Reading a Nanobody Interface on a Tetratricopeptide Repeat Protein

The surface considered here is a helical face of a tetratricopeptide repeat protein from Acinetobacter, possibly one domain of it. Such repeats are pairs of antiparallel helices, and they often serve as docking surfaces for other proteins. Three kinds of chemistry lie side by side on this face. Lys83, Arg80 and Arg87 make a positively charged stretch, Phe40 and Ala77 offer a greasy patch beside Lys37, and Glu73 and Asp76 add negative charge.

The binder is a nanobody, a single antibody domain that reaches its target mainly through three loops, CDR1 to CDR3. Residues are numbered sequentially along each chain, not by an antibody scheme. Every structure and every outcome below is computed: each verdict condenses how a structure prediction model sees the interface, and none is a laboratory measurement.

Target sequence: ITLVQLDQSEKAVQVYDELISQFKDSKIEEIQGILAKAYFNNGVALGDLDQSEKAVQVYAEFISQFKDSKNEEIQDAITRATKKIARNKL

Starting binder sequence: QVQLVQSGGGLVQAGGSLRLSCAASVRISSFADIGWYRQAPGKQRELVADISRDGIKLYADSGKGRFTISRDNAKNTVYLQMNRLKPEDTAVYYCHADPDPYTFGLAWGQGTQVTVSS

Structure prediction before any mutation:
């Protein structure tokens, strides 16, 4: 991973943290979709920064908040997040 | 759009073997991981086996020691070798790929029935 990629990952985490903070209590469906993407991509960016414990925490929060979603793409993202948590234990 | 095309299922007696295949429409090295889930009637879909881009394999306890995941990057195909099959392995098996991290999208195969008779 390059210094440019690390800088971009750090900036991405800042953006996703802000989006999560701003929208975490919204129940509007379209905003829920944006929030789900922010959670998942935050976990990915944290993993790129080798912040595995924080990434696992973000993935766990994502799963907990969205476990009952009827959106197929969110449920697939939950499947992906669950696997990322499992892989961090290997 | 990623397409995953499955083959290799069917009916087999207990103790038998099957090999499932999943061919991807893109290079499978572009996925963070690719693998297999299964769902029996009335049950939740569960992980069976998965292989990461770096080749690290993950197996569910239900098939550990009996199932082997492998990939052939030249053929854009992932395989699940299932040995010593049990009636409890009866399910629809689905191939699943995790695309690059900034995409949301469904990357599931069409499913293939595996039936293990006693």
């Amino acid at each position: 991973i390059t210094l440019v990629q690390l800088d971009q990952s750090e900036k991405a985490v800042q953006v996703y943290d802000e989006l999560i903070s701003q929208f975490k209590d919204s129940k509007i469906e379209e905003i829920q979709g944006i929030l789900a993407k922010a959670y998942f991509n935050n976990g990915v960016a944290l993993g790129d920064l080798d912040q595995s414990e924080k990434a696992v925490q973000v993935y766990a929060e994502f799963i907990s908040q969205f476990k009952d979603s009827k959106n197929e793409e969110i449920q697939d993202a939950i499947t992906r997040a669950t696997k990322k948590i499992a892989r961090n234990k290997l | 759009q990623v397409q995953l095309v499955q083959s290799g299922g069917g009916l087999v007696q207990a103790g038998g073997s099957l090999r499932l295949s999943c061919a991807a429409s893109v290079r499978i090295s572009s996925f963070a991981d690719i693998g297999w889930y299964r769902q029996a009637p009335g049950k939740q879909r569960e992980l069976v086996a998965d292989i990461s881009r770096d080749g690290i394999k993950l197996y569910a306890d239900s098939g550990k020691g009996r199932f082997t995941i492998s990939r052939d990057n030249a053929k854009n195909t992932v395989y699940l070798q299932m040995n010593r099959l049990k009636p409890e392995d009866t399910a629809v098996y689905y191939c699943h790929a995790d695309p690059d991290p900034y995409t949301f999208g469904l990357a599931w195969g069409q499913g293939t029935q595996v039936t293990v008779s006693s």

In the starting model, the binder's Asp33 (CDR1) and Asp50 (CDR2) form salt bridges with the target's Lys83, and Asp50 also pairs with Arg87. In CDR3, Asp98 pairs with Arg80, while Phe104 covers the greasy patch. This design is the first reference. Each step applies its substitutions to the current reference, which changes only when a step improves on it.

Step 1. The substitutions are D33A + D50E. Asp33 packs against the target's Lys83 and forms a salt bridge with it; Asp50 does the same and also pairs with Arg87. The predicted effect is strongly negative, and the reference stays. The model no longer settles on a confident arrangement, so there are no new contacts to interpret. A likely factor is that Ala33 can neither pair with nor hydrogen-bond to the basic residues, although the share due to the longer Glu50 is unknown.

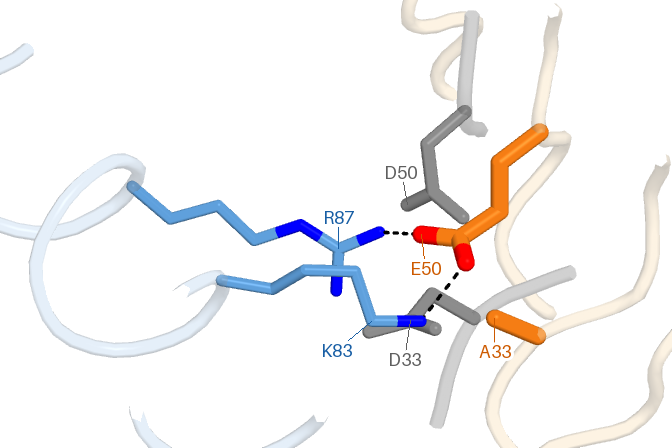
Close-up of D33A and D50E near the target's Lys83 and Arg87, with the old side chains gray, the new ones orange and the target's residues blue. Dashes in these pictures mark polar contacts in a single prediction; only those that persist from model to model count as bonds in the text.

Step 2. The substitutions are D50S + I51P, both in CDR2. Asp50 holds Lys83 and Arg87 as before, while its neighbor Ile51 only grazes Arg87. The modelled interface deteriorates severely, and the reference is kept. Again no trustworthy pose emerges. Serine has no charge to offer Lys83 and Arg87, which probably matters, but the proline beside it may contribute too.

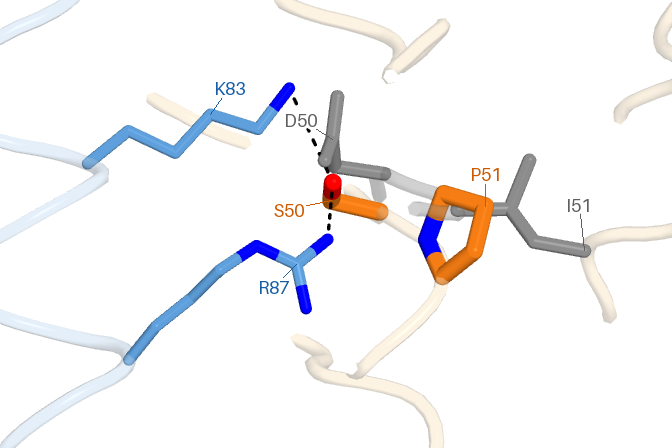
Close-up of D50S and I51P near the target's Lys83 and Arg87.

Step 3. The substitutions are Y102L + F104Y + L106R, all in CDR3. Tyr102 packs on the target's Asn41, Phe104 on Lys37, Phe40, Glu73 and Ala77, and Leu106 on Glu72, Glu73 and Asp76. The result is a large predicted loss, so the reference does not move. The model finds no dependable placement for the changed loop. One plausible reason is that two greasy contacts become polar or charged at once; the step cannot say which substitution costs most.

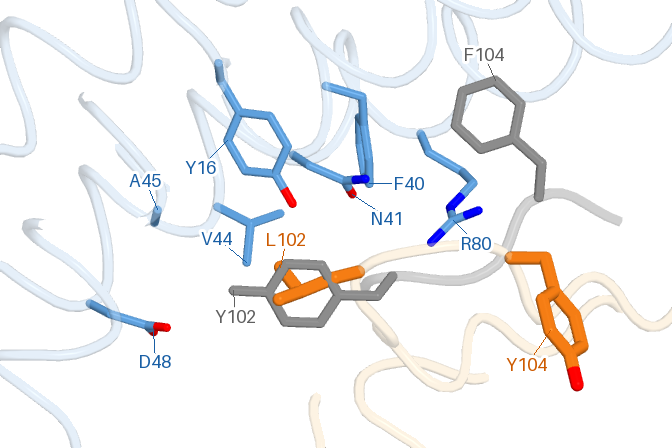
Close-up of Y102L and F104Y near target residues including Phe40, Asn41, Val44 and Asp48.

Step 4. The substitutions are S52N + L58K, in CDR2. Ser52 makes only marginal contact with Arg87, whereas Leu58 packs against Ala86, Arg87 and Leu90. The predicted effect is very negative, and the reference remains in place. Once more the binding pose is lost to uncertainty. Lys58 would bring a positive charge toward a positive part of the target, a probable source of repulsion.

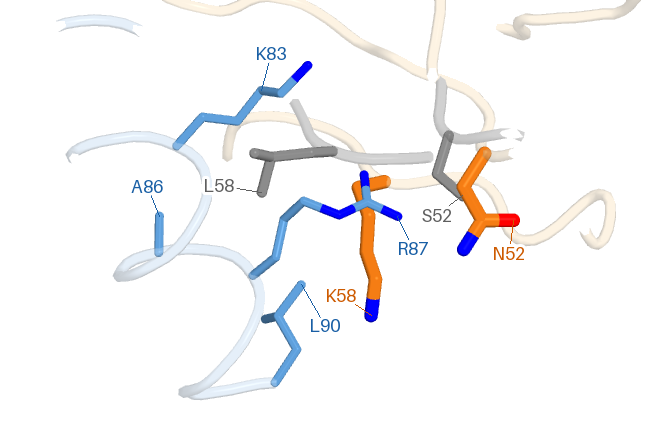
Close-up of S52N and L58K near the target's Lys83, Ala86, Arg87 and Leu90.

Step 5. The substitutions are T103S + F104M + L106I, again in CDR3. Thr103 gives a backbone hydrogen bond to Arg80; Phe104 and Leu106 make the packing contacts described in step 3. The modelled interface improves, and this triple variant becomes the reference. Ser103 keeps the backbone bond. Met104 covers the same residues as Phe104, adds Ala36, and gains a backbone-to-backbone hydrogen bond with Ala77. Ile106 now packs on Asp76, Thr79 and Arg80, with a backbone hydrogen bond to Asp76. Elsewhere, Asp33 also pairs with Arg87, Asp98 with Lys83, and Gly105 adds a backbone bond to Arg80, while His96 loses its hydrogen bond to Asp76. The loop probably benefits from staying hydrophobic at 104 and 106, but the three changes cannot be credited separately.

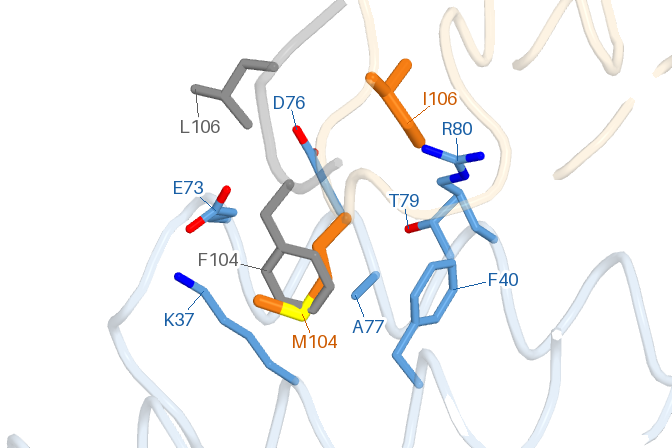
Close-up of F104M and L106I near target residues including Phe40, Asp76, Ala77 and Arg80.

Step 6. The substitutions are D33G + D50P. In the new reference, both aspartates pack on Lys83 and pair with Lys83 and Arg87, and Asp50 adds a backbone hydrogen bond to Arg87. The predicted effect is heavily negative; the reference is unchanged. The binder is now modelled in a different pose, with Pro50 against the target's Phe23 and Ile31 and Gly33 without a steady contact. Losing both negative charges together likely removes much of what holds the binder at the basic stretch.

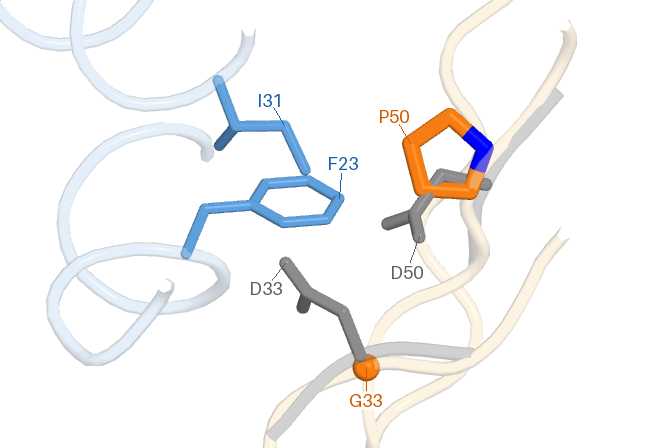
Close-up of D33G and D50P near the target's Phe23 and Ile31, with the old binder laid onto the new pose.

Step 7. The substitutions are D98E + P99E + I106R. Asp98 packs on Arg80 and pairs with Arg80 and Lys83, Pro99 just brushes Arg80, and Ile106 packs on Asp76, Thr79 and Arg80 besides its backbone bond to Asp76. The modelled interface deteriorates by a wide margin, and the reference holds. Glu98 keeps both salt bridges but not the packing, and Glu99 has no steady contact. Arg106 gains a salt bridge with Asp76 yet no longer packs on Thr79 or Arg80. Leu58 picks up Ala86, but Asp33 loses Arg87, Asp100 loses a backbone bond to Arg80, and Met104 loses Phe40. The new charge pair at 106 apparently does not repay the lost packing.

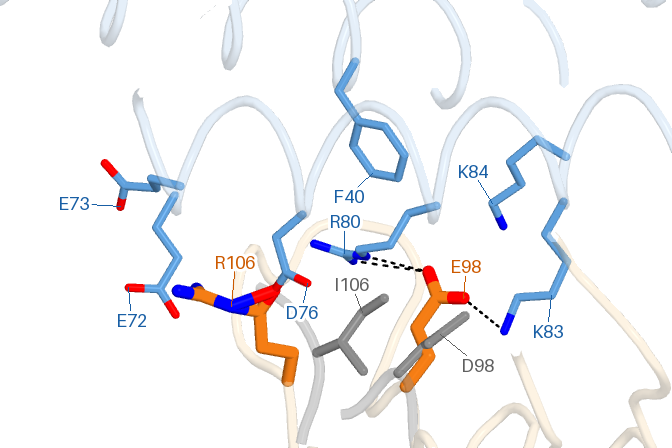
Close-up of D98E and I106R near target residues including Glu73, Asp76, Arg80 and Lys83.

Step 8. The substitutions are D33N + G105S. Asp33 packs on Lys83 and pairs with Lys83 and Arg87; Gly105 gives its backbone hydrogen bond to Arg80. The predicted effect is neutral, so the reference stays as it is. Asn33 still packs on Lys83 and hydrogen-bonds Arg87, and Ser105 preserves the backbone bond. Asparagine's polar side chain may partly stand in for the lost charge.

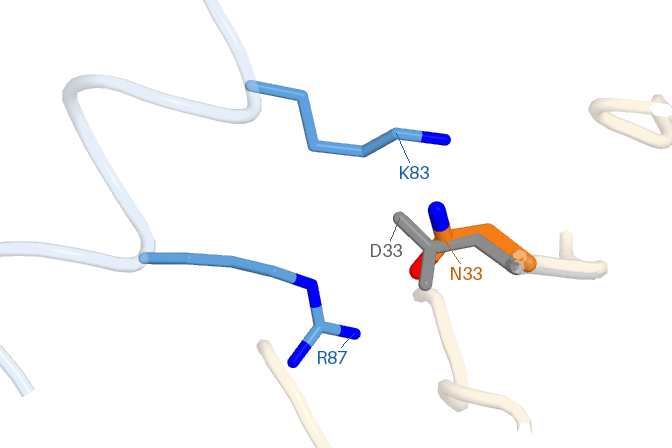
Close-up of D33N near the target's Lys83 and Arg87.

Step 9. The substitutions are P99V + M104I. Pro99 only skims Arg80, while Met104 packs on Ala36, Lys37, Phe40, Glu73 and Ala77 and shares a backbone-to-backbone hydrogen bond with Ala77. The modelled interface deteriorates, though less drastically than in most earlier losses, and the reference is retained. Ile104 scarcely meets Glu73, and Val99 has no steady contact. Leu58 gains Ala86, but Asp33 loses its pairing with Arg87, Asp50 its backbone bond to Arg87, and Asp98 its pairing with Lys83. The shorter, branched isoleucine may reach the greasy patch less well than methionine.

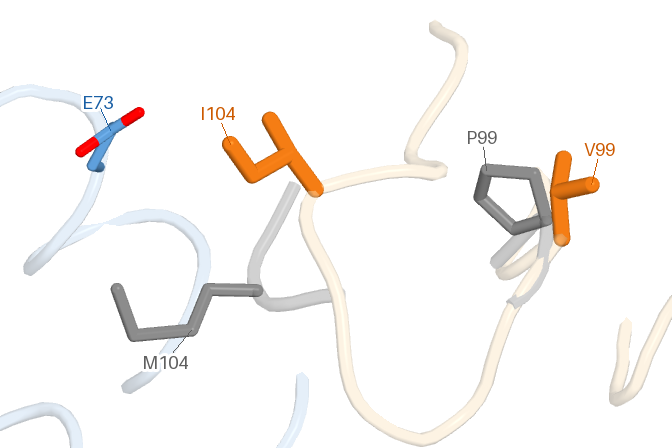
Close-up of P99V and M104I near the target's Glu73, with the old binder laid onto the new pose.

Step 10. The substitutions are D50T + Y102S + I106L. Asp50 pairs with Lys83 and Arg87, Tyr102 packs on Asn41 and Val44 and hydrogen-bonds Asp48, and Ile106 packs on Asp76, Thr79 and Arg80. A large negative effect is predicted, and the reference survives. No reliable pose remains to examine. The loss of charge at 50 and of the aromatic ring at 102 could both contribute; the mild I106L change cannot be judged in this company.

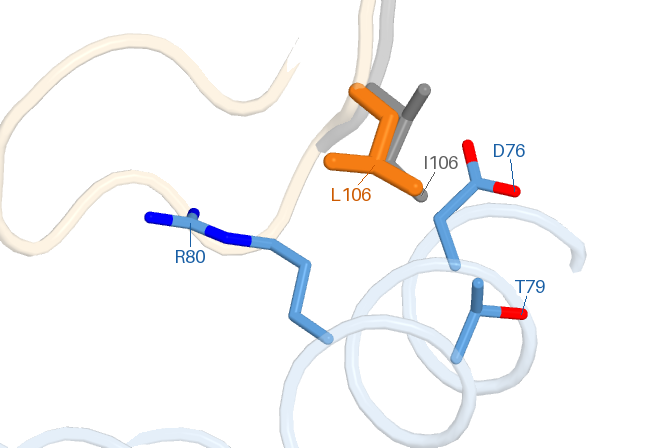
Close-up of I106L near the target's Asp76, Thr79 and Arg80.

Step 11. The substitutions are K57L + D98E. Lys57 sits at the edge of the interface, lightly touching Arg87 and Leu90; Asp98 packs on Arg80 and pairs with Arg80 and Lys83. The predicted effect is positive, and the pair is carried forward as the new reference. Glu98 reproduces every contact of Asp98, Leu57 still touches Arg87 lightly, and Leu58 now packs on Lys83. Removing a positive charge near Arg87 may ease repulsion, but the contacts change too little to explain the gain firmly.

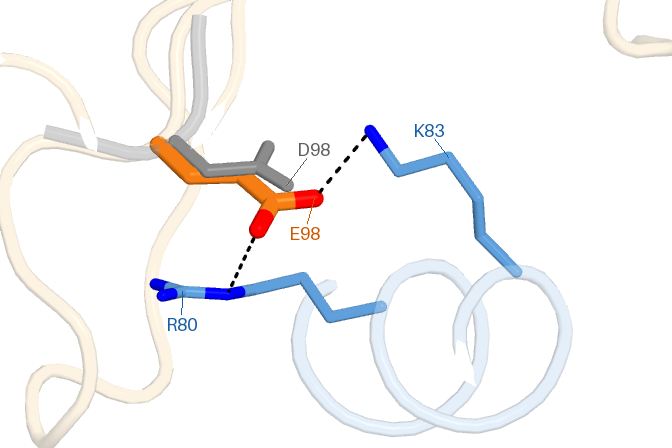
Close-up of D98E near the target's Arg80 and Lys83.

Step 12. The substitutions are D33A + I56S + L57P. Asp33 pairs with Lys83 and Arg87, Ile56 gives a backbone hydrogen bond to Arg87, and Leu57 lies lightly against Arg87. The modelled interface deteriorates, and the reference stands. Ser56 keeps the backbone bond and Pro57 the light touch, but Ala33 has only a faint contact with Lys83, even as the binder's Leu47 begins to pack there. The missing polar partner at 33 is the likeliest cost.

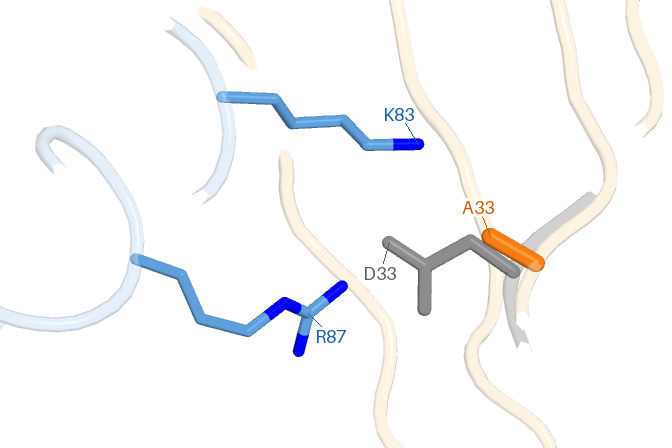
Close-up of D33A near the target's Lys83 and Arg87.

Step 13. The substitutions are P101I + S103D + G105L. Pro101 lightly touches Phe40, Val44 and Arg80, while Ser103 and Gly105 each give a backbone hydrogen bond to Arg80. The predicted effect is negative, and the reference is not replaced. Both backbone bonds vanish: Asp103 only grazes Arg80 and Leu105 has no steady contact. Ile101 lightly touches Asn41 and Arg80. Leu47 gains packing on Lys83, but Asp33 and Leu58 lose theirs, and Tyr102 no longer packs on Asn41. Larger side chains at 103 and 105 may disturb this stretch of the loop.

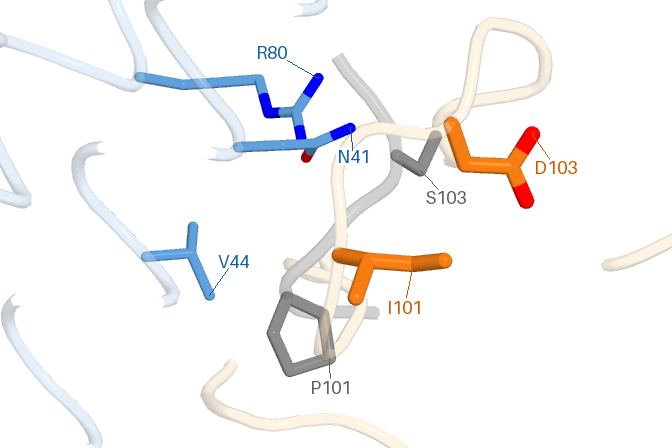
Close-up of P101I and S103D near the target's Asn41, Val44 and Arg80.

Step 14. The substitutions are I56Q + L57D + I106G. Ile56 offers its backbone to Arg87, Leu57 touches Arg87 lightly, and Ile106 combines packing on Asp76, Thr79 and Arg80 with a backbone bond to Asp76. The modelled interface becomes much worse, leaving the reference in force. Gln56 and Asp57 keep the earlier contacts, and Gly106 keeps its backbone bond but none of the packing. Leu58 gains Ala86 and His96 gains Asp76 and Arg80, while Met104 loses its backbone bond with Ala77. Glycine has no side chain to fill the space at 106, which probably weighs heavily.

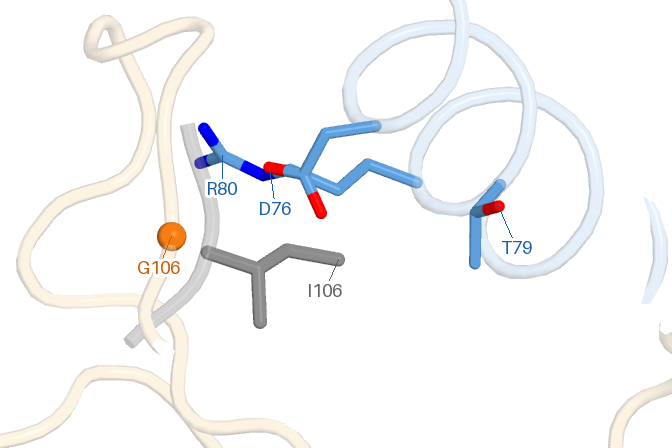
Close-up of I106G near the target's Asp76, Thr79 and Arg80.

Step 15. The substitutions are L58W + Y102I + M104S. Leu58 packs on Lys83 and Arg87, Tyr102 packs on Asn41 and Val44 and hydrogen-bonds Asp48, and Met104 covers Lys37, Phe40, Glu73 and Ala77. The predicted effect is severely negative; the reference persists. The model cannot place the binder with confidence. Small, polar Ser104 is poorly suited to a greasy patch, a probable contributor among three.

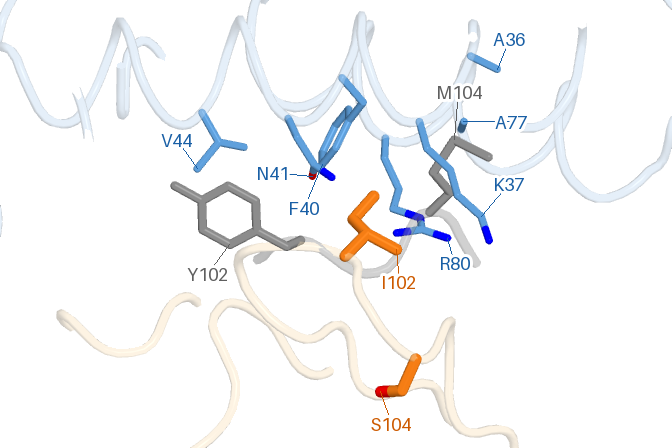
Close-up of Y102I and M104S near target residues including Phe40, Asn41, Val44 and Ala77.

Step 16. The substitutions are S52M + Y102F + I106P. Ser52 barely reaches Arg87; Tyr102 and Ile106 make the contacts already described. The modelled interface deteriorates greatly, and the reference is again retained. The pose shifts. Met52 packs on Arg87, but Phe102 has no steady contact and Pro106 packs only on Asp76, without the backbone bond. Gln44 gains Lys67, Asp54 pairs with Arg87 and Leu58 reaches Ala86, while Asp33 loses Arg87 and Asp50 loses Lys83. Phenylalanine lacks tyrosine's hydroxyl, so it cannot replace the hydrogen bond to Asp48, one likely part of the loss.

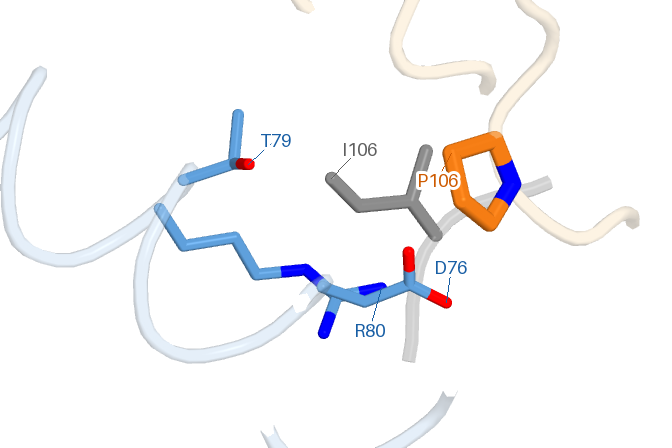
Close-up of I106P near the target's Asp76, Thr79 and Arg80.

The overall best is therefore the reference set in step 11, which carries T103S + F104M + L106I + K57L + D98E. It is predicted to be far better than the starting design, with moderate confidence in its modelled interface.

Final binder sequence: QVQLVQSGGGLVQAGGSLRLSCAASVRISSFADIGWYRQAPGKQRELVADISRDGILLYADSGKGRFTISRDNAKNTVYLQMNRLKPEDTAVYYCHAEPDPYSMGIAWGQGTQVTVSS

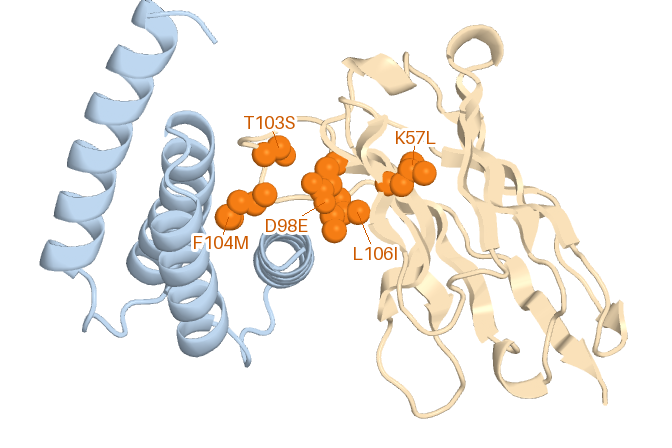
The whole final complex, with the target pale blue, the binder pale orange and the side chains that differ from the start shown as orange spheres.

What does this target want from a binder? The predictions favor negative charge facing Lys83, Arg80 and Arg87. Asp50 is the clearest case, since every replacement tried there, even glutamate, accompanies a large loss, though always alongside another change. Position 33 favors a polar partner: asparagine is tolerated, alanine and glycine are not favored. At 98, aspartate and glutamate both keep the salt bridges.

For the greasy patch around Phe40 and Ala77, the predictions favor a flexible hydrophobic side chain, methionine, at 104; tyrosine, isoleucine and serine all appear in losing combinations. Position 106 favors isoleucine, which packs beside Asp76 while its backbone bonds to it; arginine, glycine and proline are best avoided, and leucine remains unresolved. Tyr102 is worth keeping for Asn41, Val44 and Asp48. Small residues suit 103 and 105, where the backbone meets Arg80. Leu58 is preferable to lysine or tryptophan, and leucine at 57 is acceptable at the rim. Because the substitutions are always tested in groups, these preferences are working hypotheses, best checked one position at a time.